# Antibody Fv variants against a DUF4349 domain-containing protein

The target is a DUF4349 domain-containing protein from Geodermatophilaceae.

Target sequence: MKRVLPWLAAALVAGTGILFLRAELMTVDIPQPEGSYTDVVLAVSIREDEAVREEMTRGLVSNCRLLVNADVVEDSFAAVDEGVFSFRLRPGLDEFDRRELEGCLRDTKVQHLLADVRRLETVTPQDAGSPP

Starting Fv, with VH and VL each numbered sequentially: VH: EVQLVQSGAEVKKPGSSVKVSCKASGYRFRKYGISWVRQAPGQGLEWMGEISLLFDGTYYAQKFQGRVTITADESTSTAYMELSSLRSEDTAVYYCARGFFLSPYFEYWGQGTLVTVSS VL: NFMLTQPHSVSESPGKTVTISCTRSSGRIRSNLLQWYQQRPGSAPTTVIYRGNKRPSGVPDRFSGSIDSSSNSASLTISGLKTEDEADYYCQSADVIEGITVFGGGTKLTVL

Folding the sequences together gives this model.
């Protein structure tokens, strides 16, 4: 029992250090594994016809990807419902860049446009693959 | 090829206004914005504002808010910058450049328009 | 909003290497939003680096760009200096959410 108290103190110190290190890492861009991607579903509301709304959404996405050092995968951008678009980014975004992208998509100053990020999910090759 | 062609040099008196045009060609005018950047003699580049037809918006540097008006005519592919209440400090070369909203940088610039403000 | 600070002037001899700095006053510097322009007297600026470290077609590979996140700054490096590199150099960045663009104060490069 006397050795349990030192081990509990060591575990607390290690846990605190890990939490602090994670906080510091969340303020820095972290390269994602090769082959990773991020899937995004974006709902857009604006009083325009469908073709104009799609063009505006492509423009918004093209602008906001500049914050996160990623490109839209060729031919991945699609309307999946009225005013709802999906697309894929490569390389995949870390947690910091996902927050930056979501903020940009939601907050860019485009009058009368409302955007809601419905899905924002990074997939790595290990997550996408199956064991032999 | 992408070209931005600006109107000719102007000489203006203090208190008046100037309107410089920038005619774009070689691309879909609506797809990109047009920025205005000025440069006083011997000084650096100073961004004034941008118009985006795609976003139906106009964006201004705080310094010029209230004195500059940026407009565009999509049917002629022409952007305009009007600066009012001119002072001698407004003597500069005024450039248009294809904007950053759909382009990550100002790859294409107009030739510049010298505006001289003197009594 | 933010400012981009550059040295007023730099000089170096032909064949040598020069580095021009660009420091952002607030908000995090982003490579994808960082450009460098070269301007000769009487001419419009031309792009030498875009998105932090990329070169447009026709720009020699002796021009390179980098970002230092710890000092919140960017650098333009020109190796193998030639007399035709004598020009003014500007960094540029933006706040894409607010739609605001900012140029640095400019750096005069003299090749002696």

All structures here are predicted, and each effect comes from comparing computed interfaces, not from measurement.

## Design 1: VL N32D

VL N32, in CDR-L1, rests against target L66 and is changed to aspartate. The predicted effect is positive, and this design becomes the reference, the best so far and the base for further changes.

VL D32 keeps the L66 contact and adds packing and a backbone hydrogen bond with target N69. Nearby, VL R30 shifts its packing from target E100 to L67, which VL V96 releases. These adjustments may together outweigh placing a negative charge near target D71.

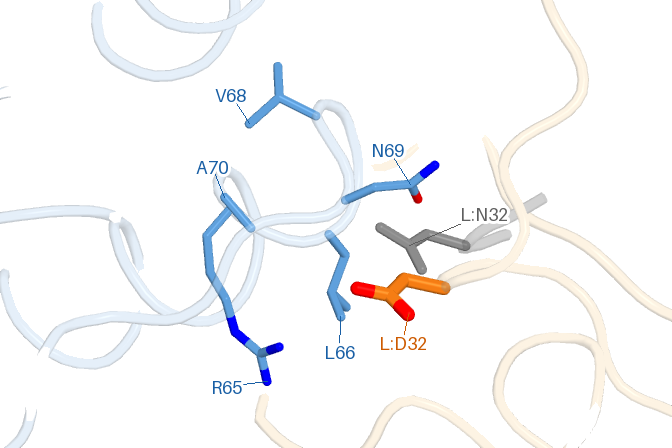
VL N32D, with the old side chain in gray, the new one in orange, and target R65, L66, V68, N69 and A70 in blue. Throughout, dashed lines are the polar contacts of just the one model drawn; only those that persist from model to model count as bonds in the text.

## Design 2: VL S31K and D32Q

VL S31, which only grazes target N69, becomes lysine, while VL D32, against target L66 and N69, becomes glutamine. The calculation disfavors the pair, so the reference stands.

Glutamine preserves the packing but loses the backbone hydrogen bond to N69, and VL R28 loses its salt bridge with target D29. The missing polar contacts may explain the decline, though neither change is tested alone.

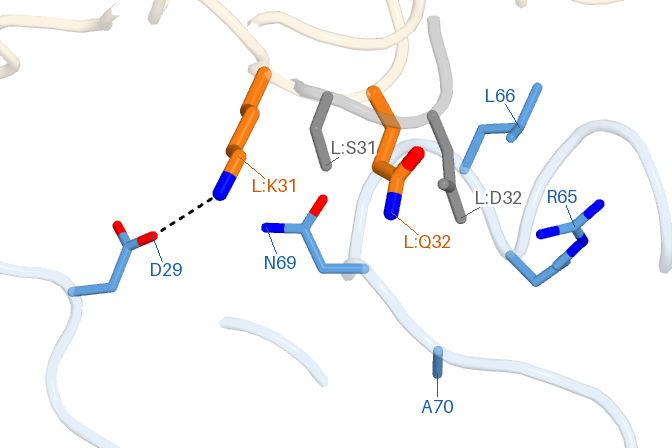
VL S31K and D32Q beside target D29, R65, L66, N69 and A70.

## Design 3: VL S31Y

Tyrosine replaces the small VL S31 at the fringe of target N69. This design is expected to be a much weaker binder and is set aside.

VL Y31 makes a backbone hydrogen bond to N69, and VL I97 gains contact with target T108. These gains do not explain so large a penalty.

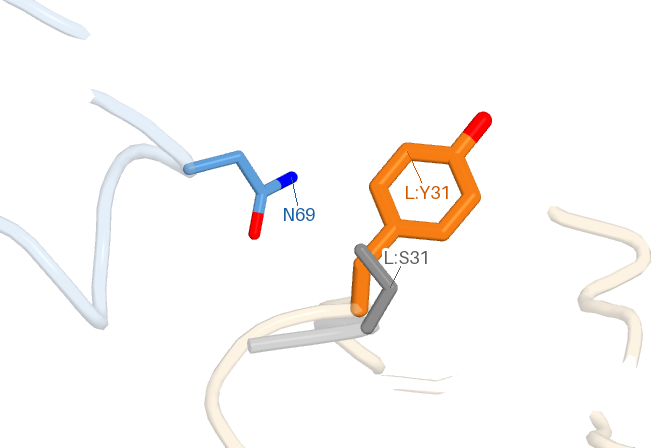
VL S31Y next to target N69.

## Design 4: VL I97P

In CDR-L3, VL I97 lies against target C104 and D107 and shares a main-chain hydrogen bond with target K109. Changing it to proline leaves the prediction about level, and the reference keeps isoleucine.

Proline retains C104 and the hydrogen bond, which its carbonyl can still accept, but loses D107. New contacts may compensate: VH F55 and D56 engage target Q111, and VL V96 reaches C104.

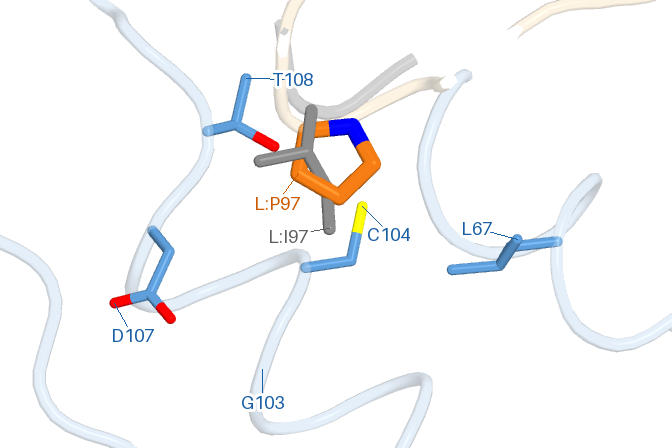
VL I97P among target L67, G103, C104, D107 and T108.

## Design 5: VH R28T and D56N

Threonine replaces VH R28, a CDR-H1 residue salt-bridged to target E55, and asparagine replaces VH D56, a CDR-H2 residue that brushes target Q111. The calculation favors this pair, and both changes enter the reference.

VH T28 has no steady contact, and VH N56 only skims target E48 and Q111, so the contacts offer little explanation. Removing a negative charge near E48 might help, while VH R30 supplies a salt bridge to E55. Neither change can be credited separately.

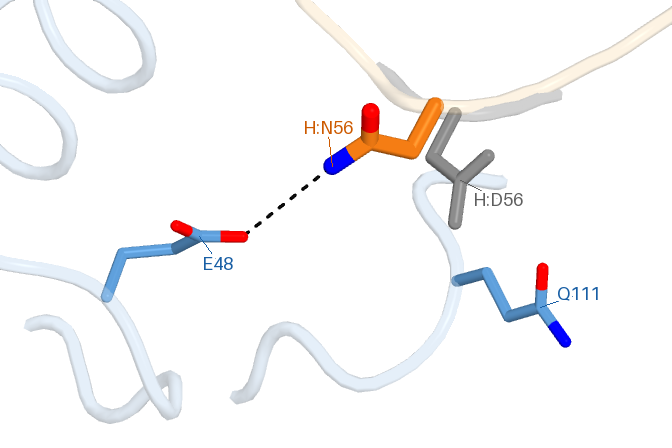
VH D56N with target E48 and Q111.

## Design 6: VH Y59D and VL I97R

VH Y59, in CDR-H2, leans on target K109 and hydrogen-bonds to its backbone. It becomes aspartate, while VL I97, which also bonds to that backbone, becomes arginine. The predicted effect is strongly negative, and neither change is kept.

VH D59 has no stable contact. VL R97 meets target G103 and C104 and forms a salt bridge with target D107, but loses the K109 bond. New salt bridges, including others from CDR-L1, apparently cannot make up for releasing this loop's backbone.

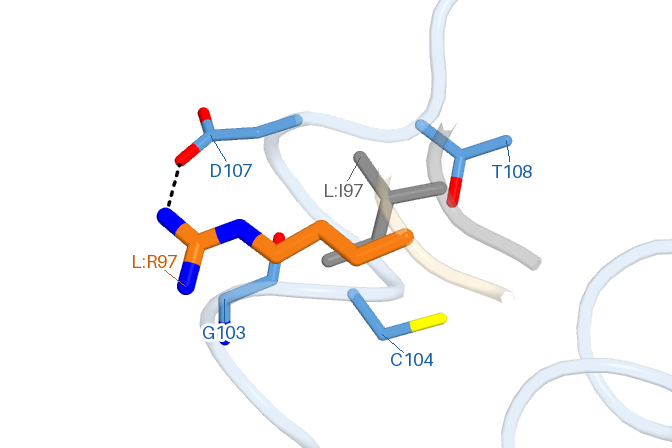
VL I97R beside target G103, C104, D107 and T108.

## Design 7: VL R28I and I97Y

VL R28, in CDR-L1, bonds to the backbone of target T27, pairs with D29 and rests on F96. It becomes isoleucine, and VL I97, against target C104 and D107, becomes tyrosine. The calculation heavily disfavors the combination, leaving the reference in place.

The Fv cannot be positioned reliably, so new contacts cannot be read. Losing arginine's polar interactions, adding a bulky ring, or both could be responsible.

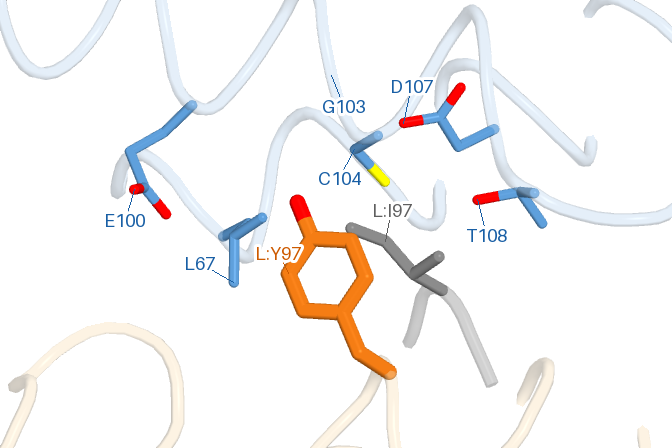
VL I97Y with target L67, E100, G103, C104, D107 and T108.

## Design 8: VL L33H

VL L33, in CDR-L1, sits against L66 and L67 on a target helix. With histidine in its place, the Fv is expected to be a far weaker binder, and leucine stays.

No dependable binding arrangement emerges. A polar ring is plausibly a poor partner for these hydrophobic side chains.

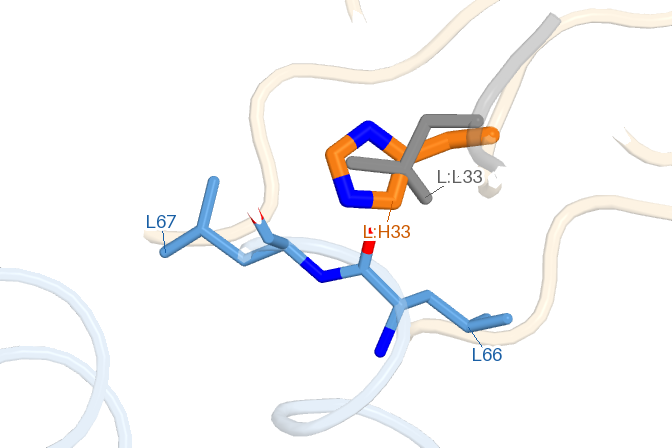
VL L33H laid onto the reference's pose, beside target L66 and L67.

## Design 9: VL L33Y

Here tyrosine replaces VL L33 opposite target L66 and L67. The predicted effect is large and negative, so the change is dropped.

Again the placement is uncertain. Tyrosine offers more nonpolar surface than histidine, which suggests that shape matters too: flat, polar-edged rings may fit poorly where branched leucine sits.

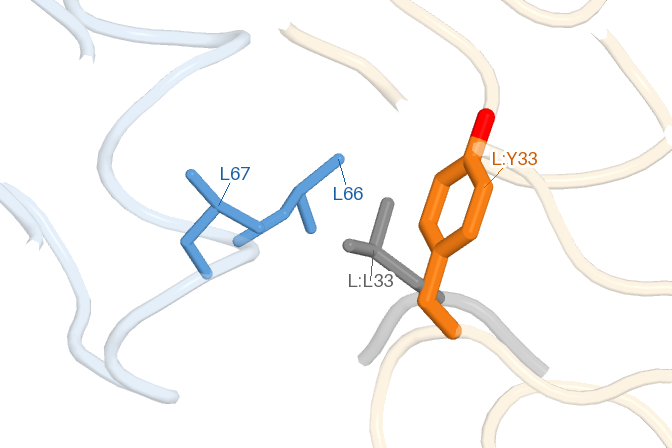
VL L33Y with target L66 and L67.

## Design 10: VL L33Y and V96F

The same tyrosine change is paired with phenylalanine at VL V96, a CDR-L3 residue in glancing contact with target N63, L67, C104 and T108. This design is strongly disfavored by the calculation and is not carried forward.

The modelled complex remains unreliable. Phenylalanine does not rescue VL L33Y, but its own effect is hidden because the tyrosine alone is so costly.

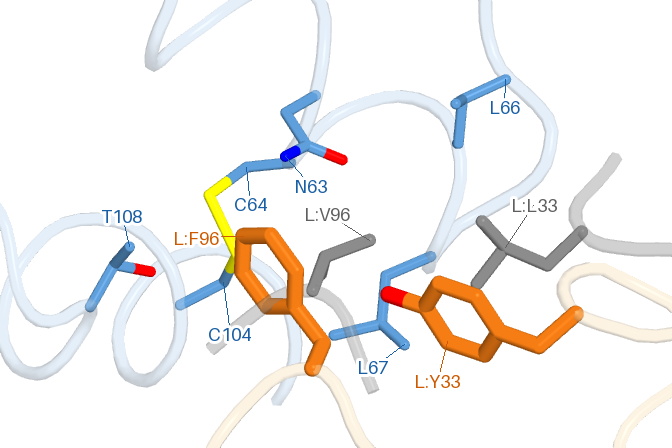
VL L33Y and V96F among target N63, C64, L66, L67, C104 and T108.

## Design 11: VL S31K and D32N

In the current reference, VL S31 and D32 both hydrogen-bond to target N69. The first becomes lysine and the second returns to asparagine. The predicted effect is roughly neutral, and the reference is unchanged.

VL K31 only brushes N69. VL N32 keeps target L66 and bonds to the backbone of target V68, while VL V96 regains target L67, possibly offsetting the lost bonds. Design 2 shares this lysine, hinting that glutamine is the difficulty there, although the VH sequences also differ.

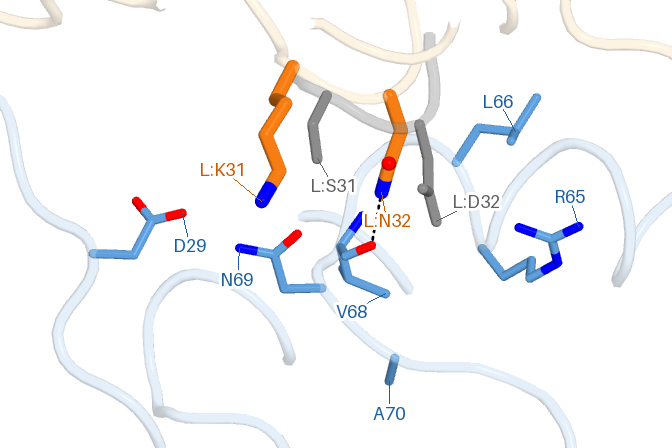
VL S31K and D32N near target D29, R65, L66, V68, N69 and A70.

## Design 12: VL I97V

Valine shortens VL I97 by one carbon where it meets target C104 and D107. The calculation shows no clear preference, so isoleucine remains.

VL V97 preserves both contacts and the main-chain bond to target K109. As with proline, a compact nonpolar residue that maintains this bond seems sufficient.

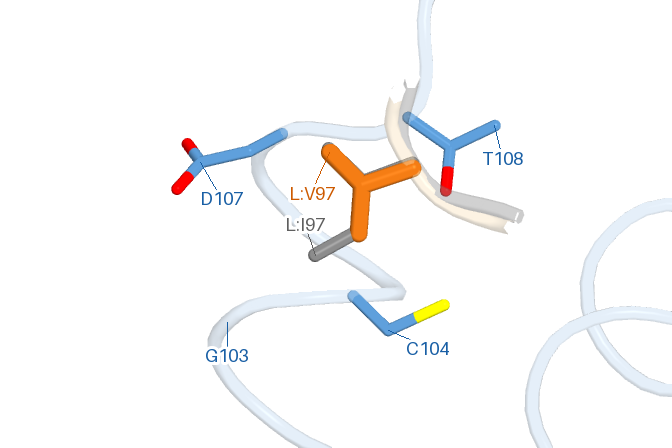
VL I97V beside target G103, C104, D107 and T108.

## Design 13: VL N53D

VL N53, in CDR-L2, has no consistent contact with the target and is changed to aspartate. Predicted binding is about the same, and the change is not adopted.

The aspartate also stays out of contact, probably leaving its charge too distant to matter.

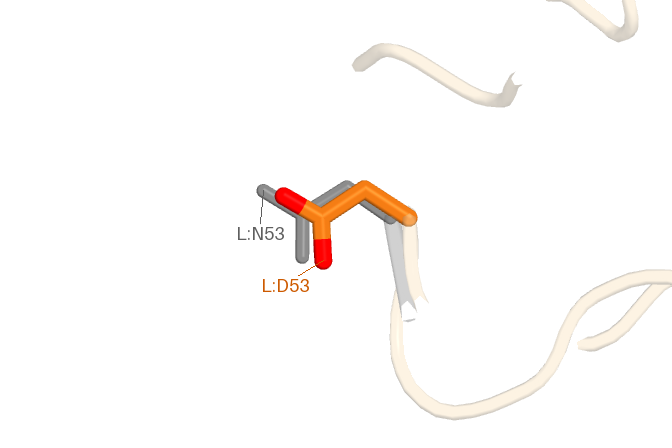
VL N53D, with no target residue close enough to be drawn.

## Design 14: VH R30Y

VH R30, in CDR-H1, forms a salt bridge with target E55 and is replaced by tyrosine. The computed outcome is essentially a tie, and the reference retains arginine.

VH Y30 lies against E55 and hydrogen-bonds to it, which may substitute for the charge pair. VH F55 loses contact with target M56, and VH F101 its hydrogen bond to target N63, without evident net cost.

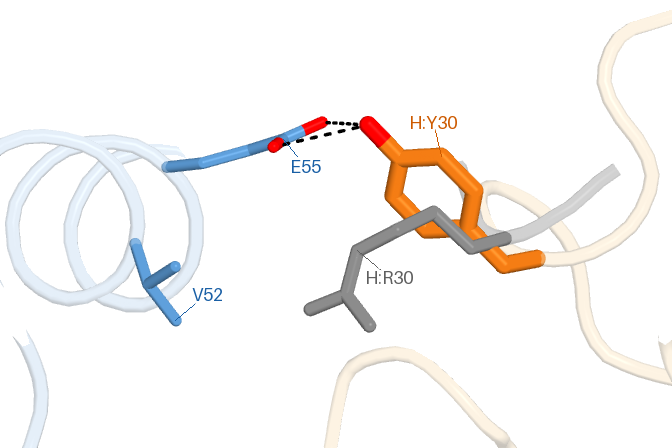
VH R30Y with target V52 and E55.

## Design 15: VL D32Y

VL D32 touches target L66 and N69 and sits near the like-charged target D71. With tyrosine here, the Fv is expected to be a stronger binder, and it becomes the reference.

VL Y32 retains the packing and the backbone bond to N69, extends across target A70 and D71, and hydrogen-bonds to D71. The likely benefit is broader contact together with relief of charge repulsion, despite VH F101 losing its bond to target N63.

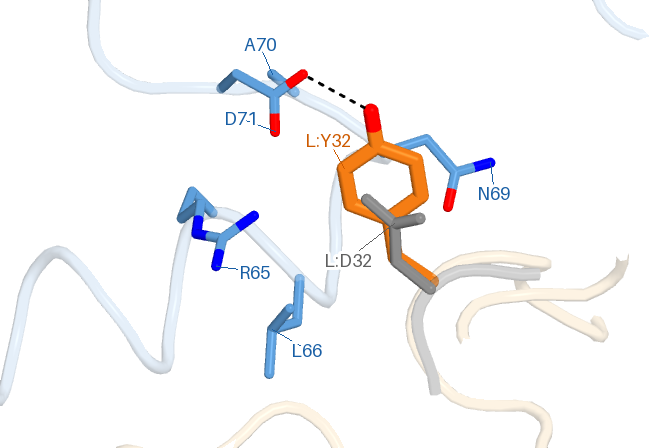
VL D32Y beside target R65, L66, N69, A70 and D71.

## The combined changes: VH R28T, VH D56N and VL N32Y

Design 15 ranks best overall and is expected to be a much stronger binder than the starting Fv.

Its sequence: VH: EVQLVQSGAEVKKPGSSVKVSCKASGYTFRKYGISWVRQAPGQGLEWMGEISLLFNGTYYAQKFQGRVTITADESTSTAYMELSSLRSEDTAVYYCARGFFLSPYFEYWGQGTLVTVSS VL: NFMLTQPHSVSESPGKTVTISCTRSSGRIRSYLLQWYQQRPGSAPTTVIYRGNKRPSGVPDRFSGSIDSSSNSASLTISGLKTEDEADYYCQSADVIEGITVFGGGTKLTVL

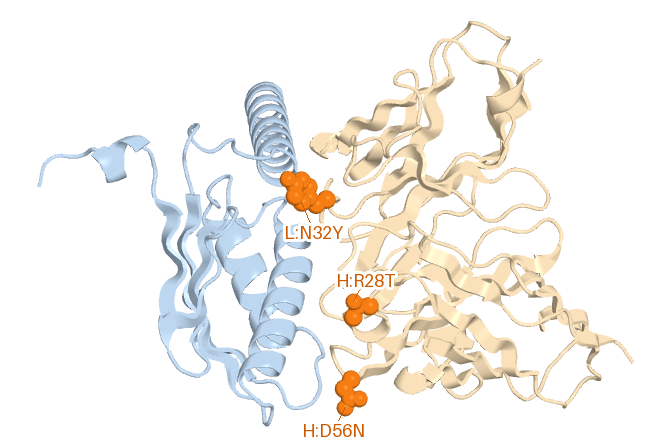
The whole final complex, with the target in pale blue, the binder in pale orange, and side chains that differ from the start as orange spheres.

## What this target wants from a binder

The predictions favor nonpolar packing on target L66 and L67, bordered by hydrogen bonds to the adjoining loop. Leucine is preferred at VL 33, and tyrosine, which reaches target D71, leads the residues tried at VL 32. Serine suits VL 31, although lysine is tolerated alongside VL N32.

Around target K109, the favored designs keep hydrogen bonds to its backbone from VH Y59 and VL 97, where isoleucine, valine and proline fare similarly. Target E55 accepts either arginine or tyrosine at VH 30, and neutral residues at VH 28 and 56 are favored as a pair.

The final model also places hydrophobic VH L54, F55, F100, F101 and L102 along the target's helical surface from E55 to L66. Salt bridges join VL R28 to target D29, VL R30 to target D97 and E100, VL R51 to target D71, and VL E98 to target K109. None of these binder positions is varied alone, so their individual importance is uncertain.

The predictions argue against histidine or tyrosine at VL 33 and tyrosine at VL 31. They also disfavor VL S31K with D32Q, VH Y59D with VL I97R, and VL R28I with I97Y, though in each pair the cost cannot be assigned to one change.